A Nanobody Against the HMA Domain-Containing Protein of Leisingera sp. ANG-M7

The target was an HMA domain-containing protein from the bacterium Leisingera sp. ANG-M7, and the sequence shown may be one domain of it. HMA (heavy-metal-associated) domains are small folds best known for binding metal ions.

Target sequence: MSIVGWRPGVRTIDLINKVKDLKSCRLGVAKREVDLLLASGDFQIGFEIDADDWEEVVRELNSIGVDVEISEGN

The site combined two kinds of surface. A helix offered Trp54, Glu55, Val58, Arg59 and Asn62, a mixture of greasy and polar side chains. Beside it ran a strand containing Val68, Ile70, Ser71 and Glu72, which led into a loop at Gly73.

The binder was a nanobody, a single antibody domain that grips mainly through its CDR loops. Residues are numbered sequentially along each chain as shown.

Starting nanobody: QVQLVESGGGSVQAGGSLRLSCAASGQTSILSSLGWFRQAPGKEREGVAALSSEYHVKYYADSVKGRFTVSLDNAKNTVYLQMNSLKPEDTALYYCAASSRGLPKFRRPESWDYWGQGTQVTVSA

A model of the two together, with the target as the first chain:
Amino acid sequence: MSIVGWRPGVRTIDLINKVKDLKSCRLGVAKREVDLLLASGDFQIGFEIDADDWEEVVRELNSIGVDVEISEGN
Amino acid sequence: QVQLVESGGGSVQAGGSLRLSCAASGQTSILSSLGWFRQAPGKEREGVAALSSEYHVKYYADSVKGRFTVSLDNAKNTVYLQMNSLKPEDTALYYCAASSRGLPKFRRPESWDYWGQGTQVTVSA
Repeated sequence: MSIVGWRPGVRTIDLINKVKDLKSCRLGVAKREVDLLLASGDFQIGFEIDADDWEEVVRELNSIGVDVEISEGN
Repeated sequence: QVQLVESGGGSVQAGGSLRLSCAASGQTSILSSLGWFRQAPGKEREGVAALSSEYHVKYYADSVKGRFTVSLDNAKNTVYLQMNSLKPEDTALYYCAASSRGLPKFRRPESWDYWGQGTQVTVSA
């Protein structure tokens, strides 16, 4: 799953905290990735999620104000 | 009820491009997701690309990511599949599909409620 864009009104603090939780990383790492996403049209935040939870994650990320892409392999 | 009609299929040489269209009509306000599946002879139907504008999410099969782009014109209730850098293995019958139930999955074709009749795409070497 990848965060590929953002919309006007994106809740930046909530996004940083959500990225921290999704990637199980330090807050400073999550903040740097969010800063890159907001500053660059080409940067994407990629992460893995459990197959059982991705629908809920998509709904939450949408409410925060970001666009998401899912790639399904074999 | 919802009706789906595909168009834009045809024959093209490898490396070429095609754009498929799928017009949705009827009770389209109940739809949450629209997408594309394909089926080659003797193979199972597989997901290609899909989207939900409600959830701001796009789905791609790994085999088409970077080559195919799915998009939606909400005003026309029409989903498109832009297919670039086509390969012979992309040859298949392409189906439009839609769901009224959240975010359906490619691995569960039964979770997609509505289907078109299909449009043929043939890619020659």

In the starting model, CDR2 lay along the target strand, with the backbones of binder His56, Lys58 and Tyr60 paired to it. Binder Val57 packed on target Val58, Val68 and Ile70, while Leu103 of CDR3 covered target Trp54, Glu55 and Val58. Every structure and every outcome described here was computed; none has been tested at the bench.

1. The first mutant carried Val57Ile/Gly102Asp/Leu103Trp/Pro104Ala, one substitution in CDR2 and the rest in CDR3. Against the parent sequence, it was predicted to lose on affinity, and the parent was retained. Val57 and Leu103 had both packed on the greasy part of the site, Pro104 had made only slight contact with target Trp54, and Gly102 had no steady partner. The model gave no reliable placement for the new side chains, so the loss could be neither explained nor assigned to one of them.

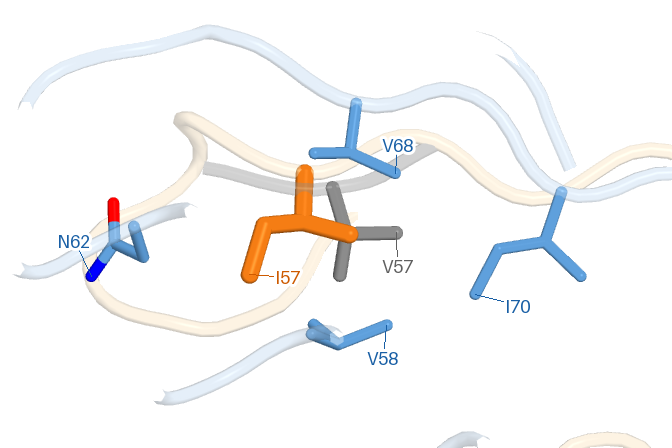
Val57Ile near target Val58, Asn62, Val68 and Ile70, with the old side chain in gray, the new one in orange and the target's residues in blue. Only one of the repeated predictions is pictured each time, with dashes for its possible hydrogen bonds; a bond that most other predictions lack is treated as absent in the text.

2. The next mutant carried a single CDR2 substitution, Tyr55Arg. It was predicted to bind the target worse than the parent sequence, which stayed in place. Tyr55 had packed on target Arg59. An arginine here would bring a second positive charge towards that residue, and repulsion may have contributed, although the mutant's pose was too uncertain to show it.

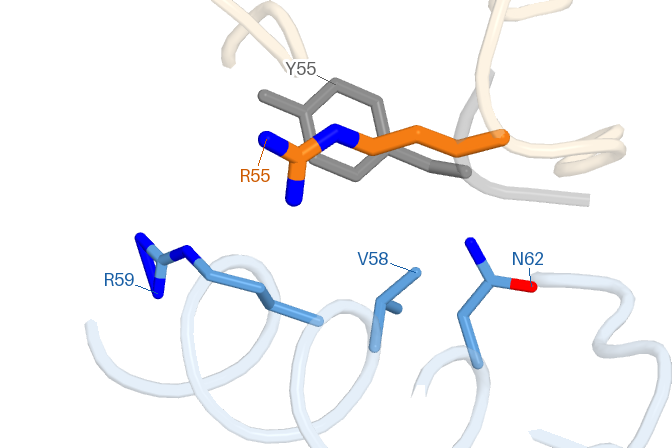
Tyr55Arg in CDR2, with target Val58, Arg59 and Asn62.

3. Lys58Ile/Phe106Tyr paired a CDR2 substitution with one in CDR3. With both in place, the binder was expected to hold the target less avidly, and the parent was kept. Lys58 had met target Val68 and Ile70 through its backbone, and Phe106 had packed on target Glu72. No trustworthy contacts were modelled for either replacement, so the cause remained open.

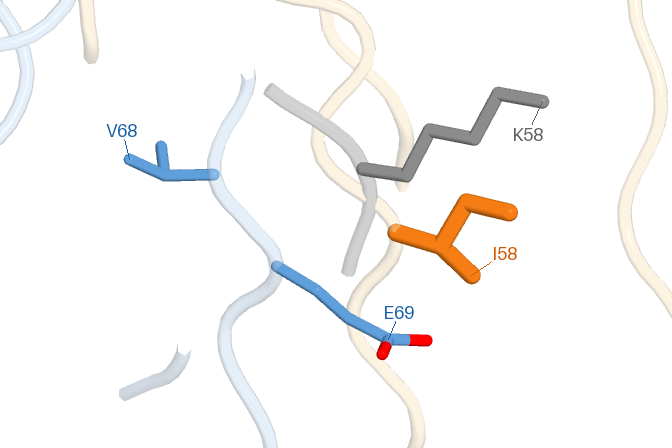
Lys58Ile in CDR2, beside target Val68 and Glu69.

4. Tyr59His replaced one CDR2 aromatic ring with a smaller, more polar one. The interaction made by this mutant was predicted to gain strength over the parent sequence, and it became the new parent. Tyr59 had packed on target Trp54 alone; His59 kept that contact, added packing on target Ile70 and formed a hydrogen bond to target Glu72. The bond to an acidic residue, made by a compact ring, probably helped. Nearby, binder His56 gained a hydrogen bond to target Asp67, while Leu103 lost its packing on target Val58.

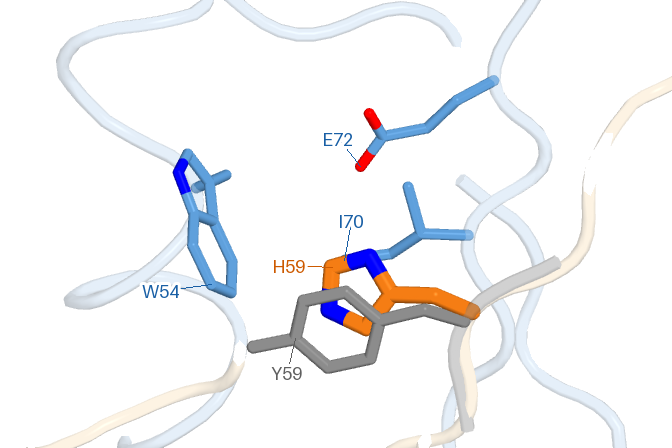
Tyr59His in CDR2, with target Trp54, Ile70 and Glu72.

5. Tyr55Pro/His56Tyr/Val57Ala/Leu103Phe changed three neighbours in CDR2 and one residue in CDR3. Against the parent sequence, this mutant was predicted to win on affinity, and it was carried forward. Pro55 packed on target Glu55 and Val58 as well as Arg59. Phe103 kept Trp54 and Glu55 of the target and added Val58 and Ile70. There were costs: Tyr56 retained only its backbone hydrogen bond to target Asn62, losing the contacts His56 had made with Arg7, Asp67 and Val68, and Ala57 touched only Val58. The larger aromatic ring at 103 may have covered the greasy patch better, but the four substitutions were not separated.

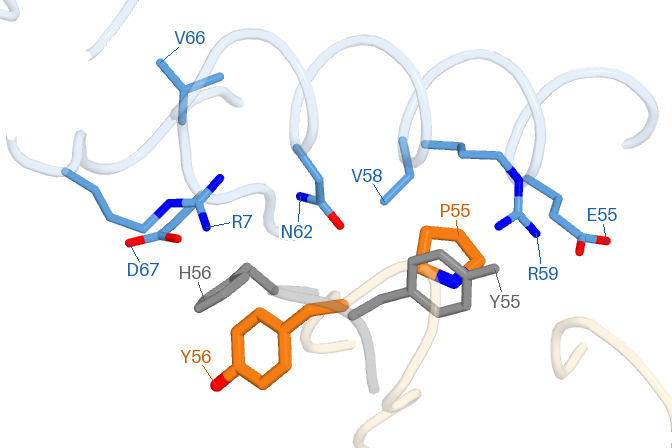
Tyr55Pro and His56Tyr in CDR2, with target Arg7, Glu55, Val58, Arg59, Asn62, Val66 and Asp67.

6. Pro55Ala/Phe106Leu trimmed one side chain in each loop. This mutant was predicted to bind the target far worse, and the parent stayed. Pro55 had packed on target Glu55, Val58 and Arg59; Phe106 had packed on target Glu72 and bonded to it through its backbone. Alanine offers less surface than proline, which may have mattered, but no dependable pose was obtained and the two effects could not be told apart.

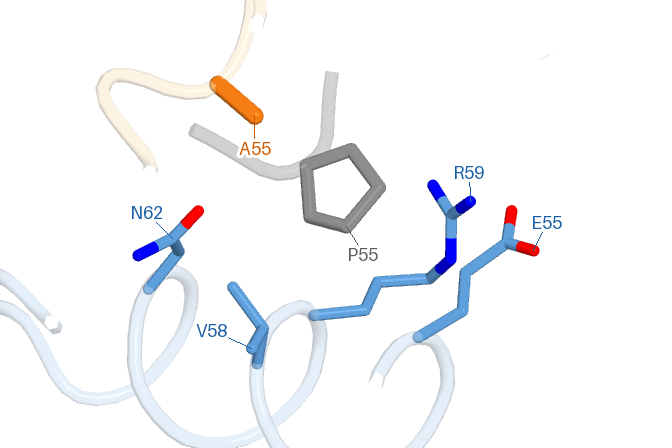
Pro55Ala laid onto the earlier design's pose, near target Glu55, Val58, Arg59 and Asn62.

7. Tyr56Asn/Phe103Tyr came next. With these substitutions, the binder was predicted to grip the target less avidly, and the parent was retained. Asn56 kept the backbone hydrogen bond to target Asn62. Tyr103 still packed on target Trp54 and gained a hydrogen bond to Glu72, but gave up Glu55, Val58 and Ile70. The added hydroxyl probably suited this greasy patch poorly, and the new polar bond did not make up the difference.

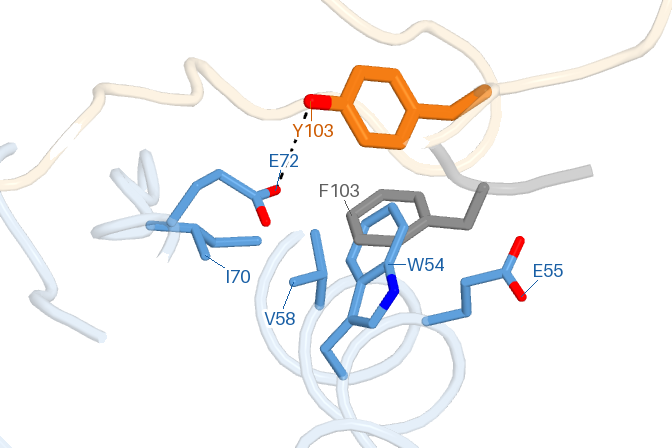
Phe103Tyr in CDR3, with target Trp54, Glu55, Val58, Ile70 and Glu72.

8. Tyr56Leu/Phe103Leu put leucine at the same two positions. The interaction made by this mutant was predicted to lose strength against the parent sequence, which remained in use. Leu56 again preserved the backbone bond to target Asn62. Leu103 held on to target Trp54 and Glu55 but lost Val58 and Ile70, plausibly because it is smaller than phenylalanine and has no ring. New packing of binder Pro55 and His59 on target Trp54 was not enough to compensate.

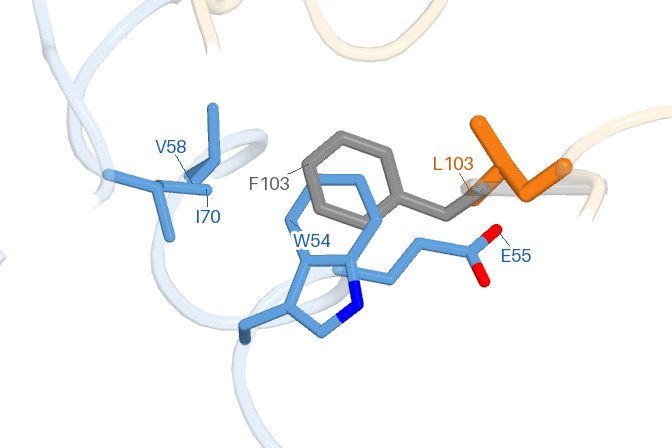
Phe103Leu in CDR3, with target Trp54, Glu55, Val58 and Ile70.

9. Tyr56Trp/His59Arg/Phe103Tyr/Phe106Met altered both loops at once. Against the parent sequence, it was predicted to lose heavily on affinity, and the parent was kept. The substitutions put at risk the His59 bond to target Glu72, the broad packing of Phe103 and the Phe106 contacts with Glu72. With no settled pose for the replacements, the damage could not be traced to any one of them.

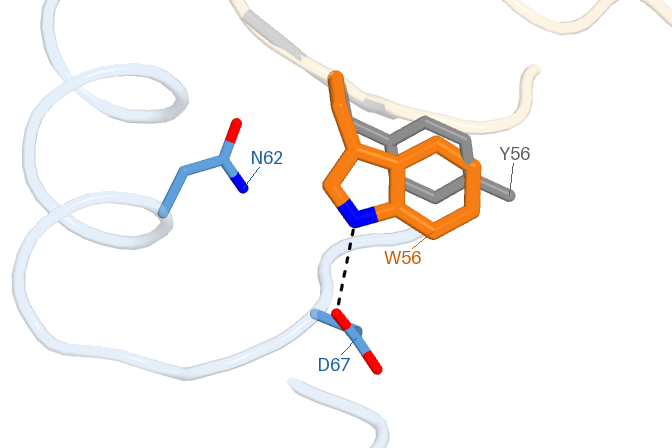
Tyr56Trp in CDR2, beside target Asn62 and Asp67.

10. Pro55Leu/His59Tyr changed two CDR2 positions. This mutant was predicted to bind the target much worse, so the parent stood. Pro55 had packed on target Glu55, Val58 and Arg59, and His59 had joined Ile70 to Glu72. Tyrosine cannot supply the positive charge that histidine can offer an acidic partner, a possible part of the loss, but the model did not resolve the new contacts.

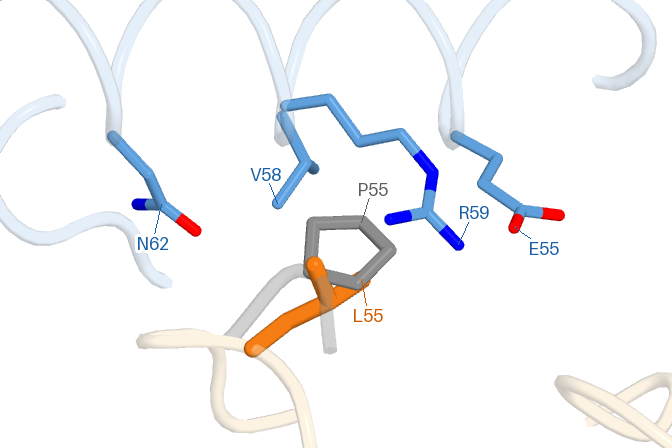
Pro55Leu in CDR2, with target Glu55, Val58, Arg59 and Asn62.

11. His59Tyr was then made alone, restoring the starting residue at that position. With it, the binder was expected to hold the target far less avidly, and the parent was retained. Tyr59 still packed on target Ile70 but lost the hydrogen bond to Glu72. Binder Asp62 gained contacts with target Glu72 and Gly73, yet these did not rescue the mutant. The missing polar bond is the likeliest reason.

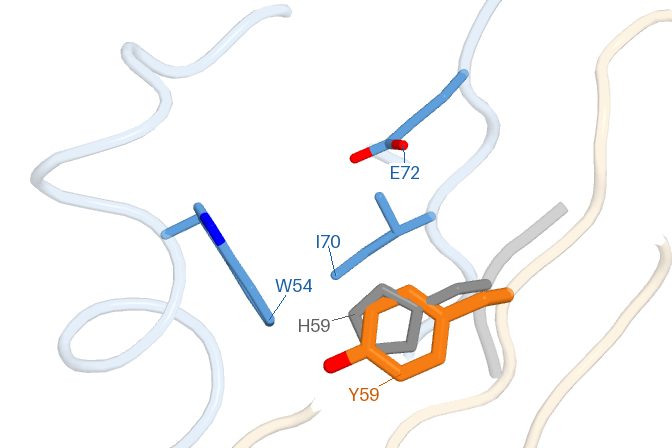
His59Tyr in CDR2, with target Trp54, Ile70 and Glu72.

12. Ala57Glu/Phe106Met joined a charged CDR2 residue to a flexible CDR3 one. The interaction made by this mutant was predicted to lose a great deal of strength against the parent sequence, which stayed. Ala57 had packed on target Val58, a greasy residue that gives a glutamate's charge nothing to pair with. That may explain part of the loss, but the pose was unreliable and Phe106Met could also have contributed.

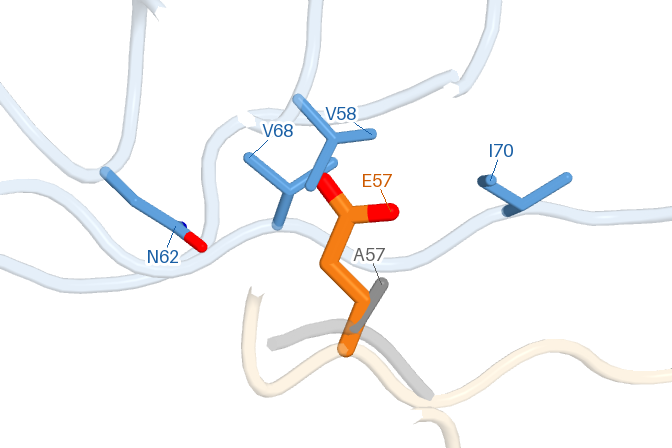
Ala57Glu laid onto the earlier design's pose, near target Val58, Asn62, Val68 and Ile70.

13. Lys105Arg/Phe106Leu changed adjacent CDR3 residues. Against the parent sequence, the mutant was predicted to win on affinity, and it became the new parent. Arg105 kept the salt bridge that Lys105 had made with target Asp52, and added packing on Ala51 and a side-chain hydrogen bond to that residue's backbone. Leu106 preserved both the packing on target Glu72 and the backbone bond to it. The additional contacts at 105 probably helped, though neither substitution was tried alone.

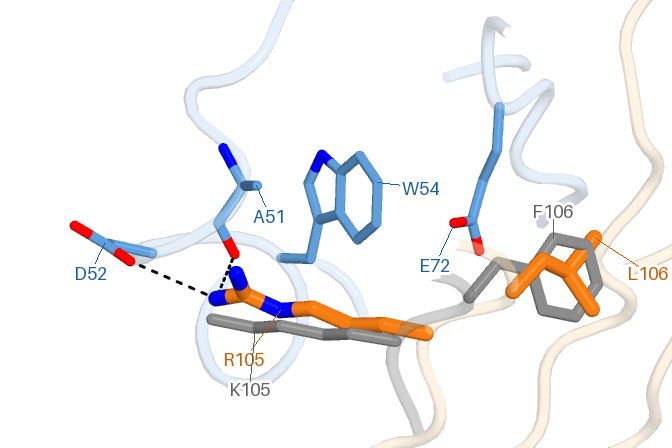
Lys105Arg and Phe106Leu in CDR3, with target Ala51, Asp52, Trp54 and Glu72.

14. Leu106Tyr was a single CDR3 substitution. This mutant was predicted to bind the target far worse, and the parent was kept. Tyr106 lost both contacts with target Glu72 and only grazed Asn74. The disturbance spread: binder His59 lost its bond to Glu72, and Ala57 its packing on Val58. Tyrosine's greater bulk and polarity may have prevented it from taking leucine's place.

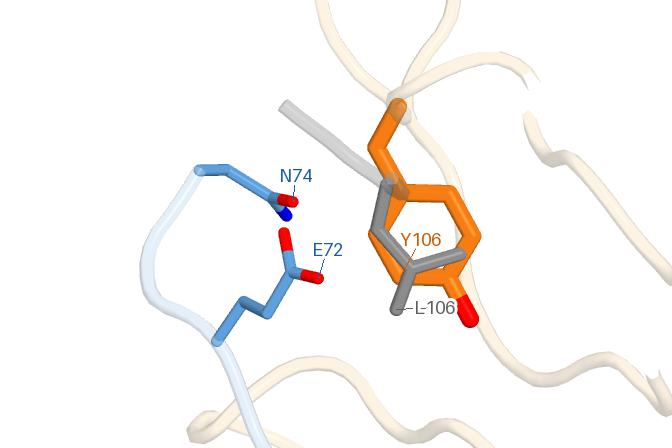
Leu106Tyr in CDR3, with target Glu72 and Asn74.

15. Ser33Asn/Pro55Leu/His59Tyr/Arg105Phe spanned all three CDRs. With this set, the binder was expected to grip the target far less avidly, and the parent remained. Position 33 had no steady contact before or after. Leu55 lost target Glu55, Tyr59 lost the bond to Glu72, and Phe105 exchanged its contacts with Ala51 and Asp52 for packing on Trp54. Losing polar partners at 59 and 105 probably hurt, despite new packing by binder Tyr56 on target Arg7, Asn62 and Asp67.

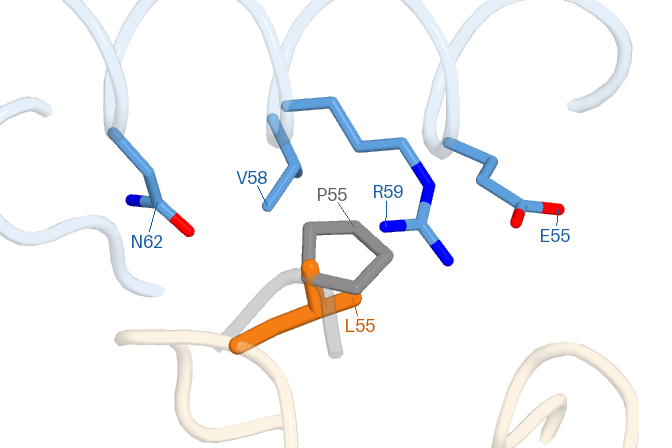
Pro55Leu in CDR2, with target Glu55, Val58, Arg59 and Asn62.

16. His59Arg tested a longer, fully charged side chain by itself. The interaction made by this mutant was predicted to be far weaker than the parent sequence's, and the parent was retained. On paper the local contacts looked good: Arg59 packed on target Ile70, formed a salt bridge with Glu72 and bonded to the backbone of Ser71. However, binder Tyr60 lost its backbone pairing with target Ile70 and Glu72. The longer side chain may have fitted only at the expense of that pairing.

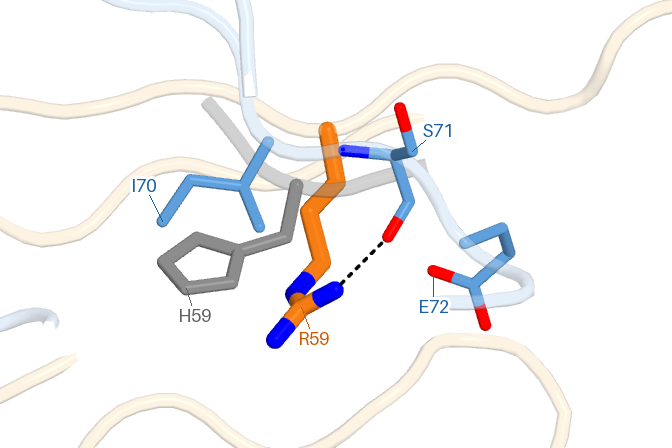
His59Arg in CDR2, with target Ile70, Ser71 and Glu72.

17. Lys58Phe/Arg105Asn/Leu106Lys/Arg107Asn replaced one CDR2 residue and a run of CDR3. Against the parent sequence, it was predicted to lose badly on affinity, and the parent was kept. Arg105 had held target Asp52 and Ala51, Leu106 had met Glu72, and Arg107 had packed on Gly73 and Asn74. Asparagine carries no charge to replace the salt bridge at 105, a plausible contribution, but the pose was not dependable and the effects could not be separated.

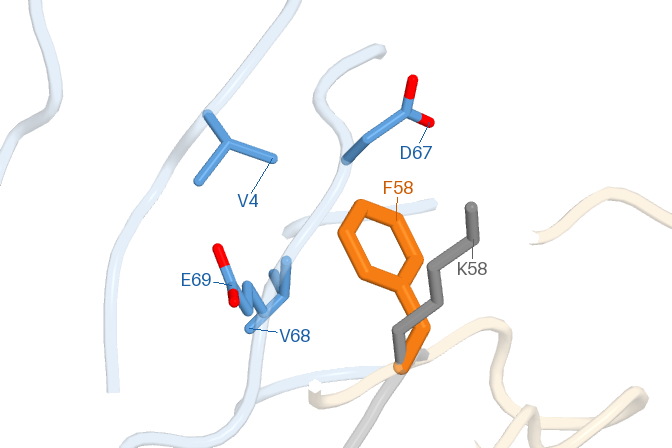
Lys58Phe in CDR2, with target Val4, Asp67, Val68 and Glu69.

The best design overall was therefore the mutant from paragraph 13, predicted to be far better than the starting nanobody. Its modelled interface deserves moderate confidence.

Final nanobody: QVQLVESGGGSVQAGGSLRLSCAASGQTSILSSLGWFRQAPGKEREGVAALSSEPYAKHYADSVKGRFTVSLDNAKNTVYLQMNSLKPEDTALYYCAASSRGFPRLRRPESWDYWGQGTQVTVSA

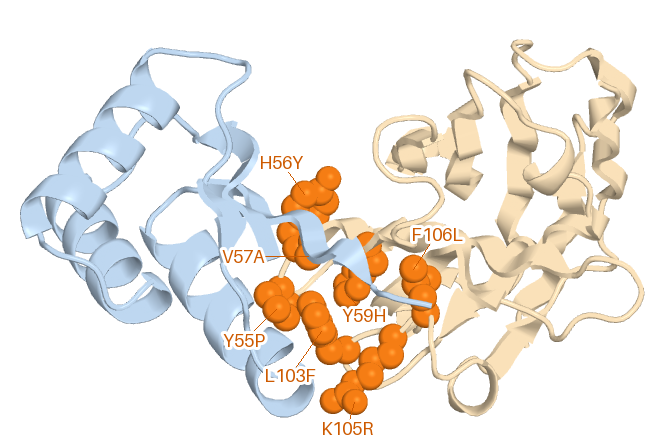
The whole final complex, with the target in pale blue, the binder in pale orange and the side chains that differ from the start shown as orange spheres.

What this target wants from a binder, as far as the predictions go, is a CDR2 backbone paired with its strand and a CDR3 that covers its helix. The clearest lesson concerns binder position 59. Histidine was favored there, touching target Ile70 and bonding to Glu72, while tyrosine and arginine, each tested alone, were both predicted to be far worse. A salt bridge to Glu72 was no substitute for a side chain that suits the whole site.

At binder position 106, the predictions favored leucine, which packs on target Glu72; tyrosine alone was strongly disfavored. Phenylalanine also served in earlier parents, so leucine's advantage over it is unproven.

Other preferences are less certain because substitutions came together. Position 103 appears to want phenylalanine against target Trp54, Glu55, Val58 and Ile70; mutants with tyrosine, leucine or tryptophan there all fared worse, always in company. Position 55 suits proline, and arginine near target Arg59 is best avoided. Position 57 seems to want a small, uncharged residue beside Val58. Position 105 calls for a positive charge facing Asp52, with arginine reaching Ala51 as well. Positions 56 and 58 contribute mainly through their backbones, so their side chains offer less obvious gains. Above all, the predictions favor checking that a new contact does not cost the strand pairing or the contacts around it.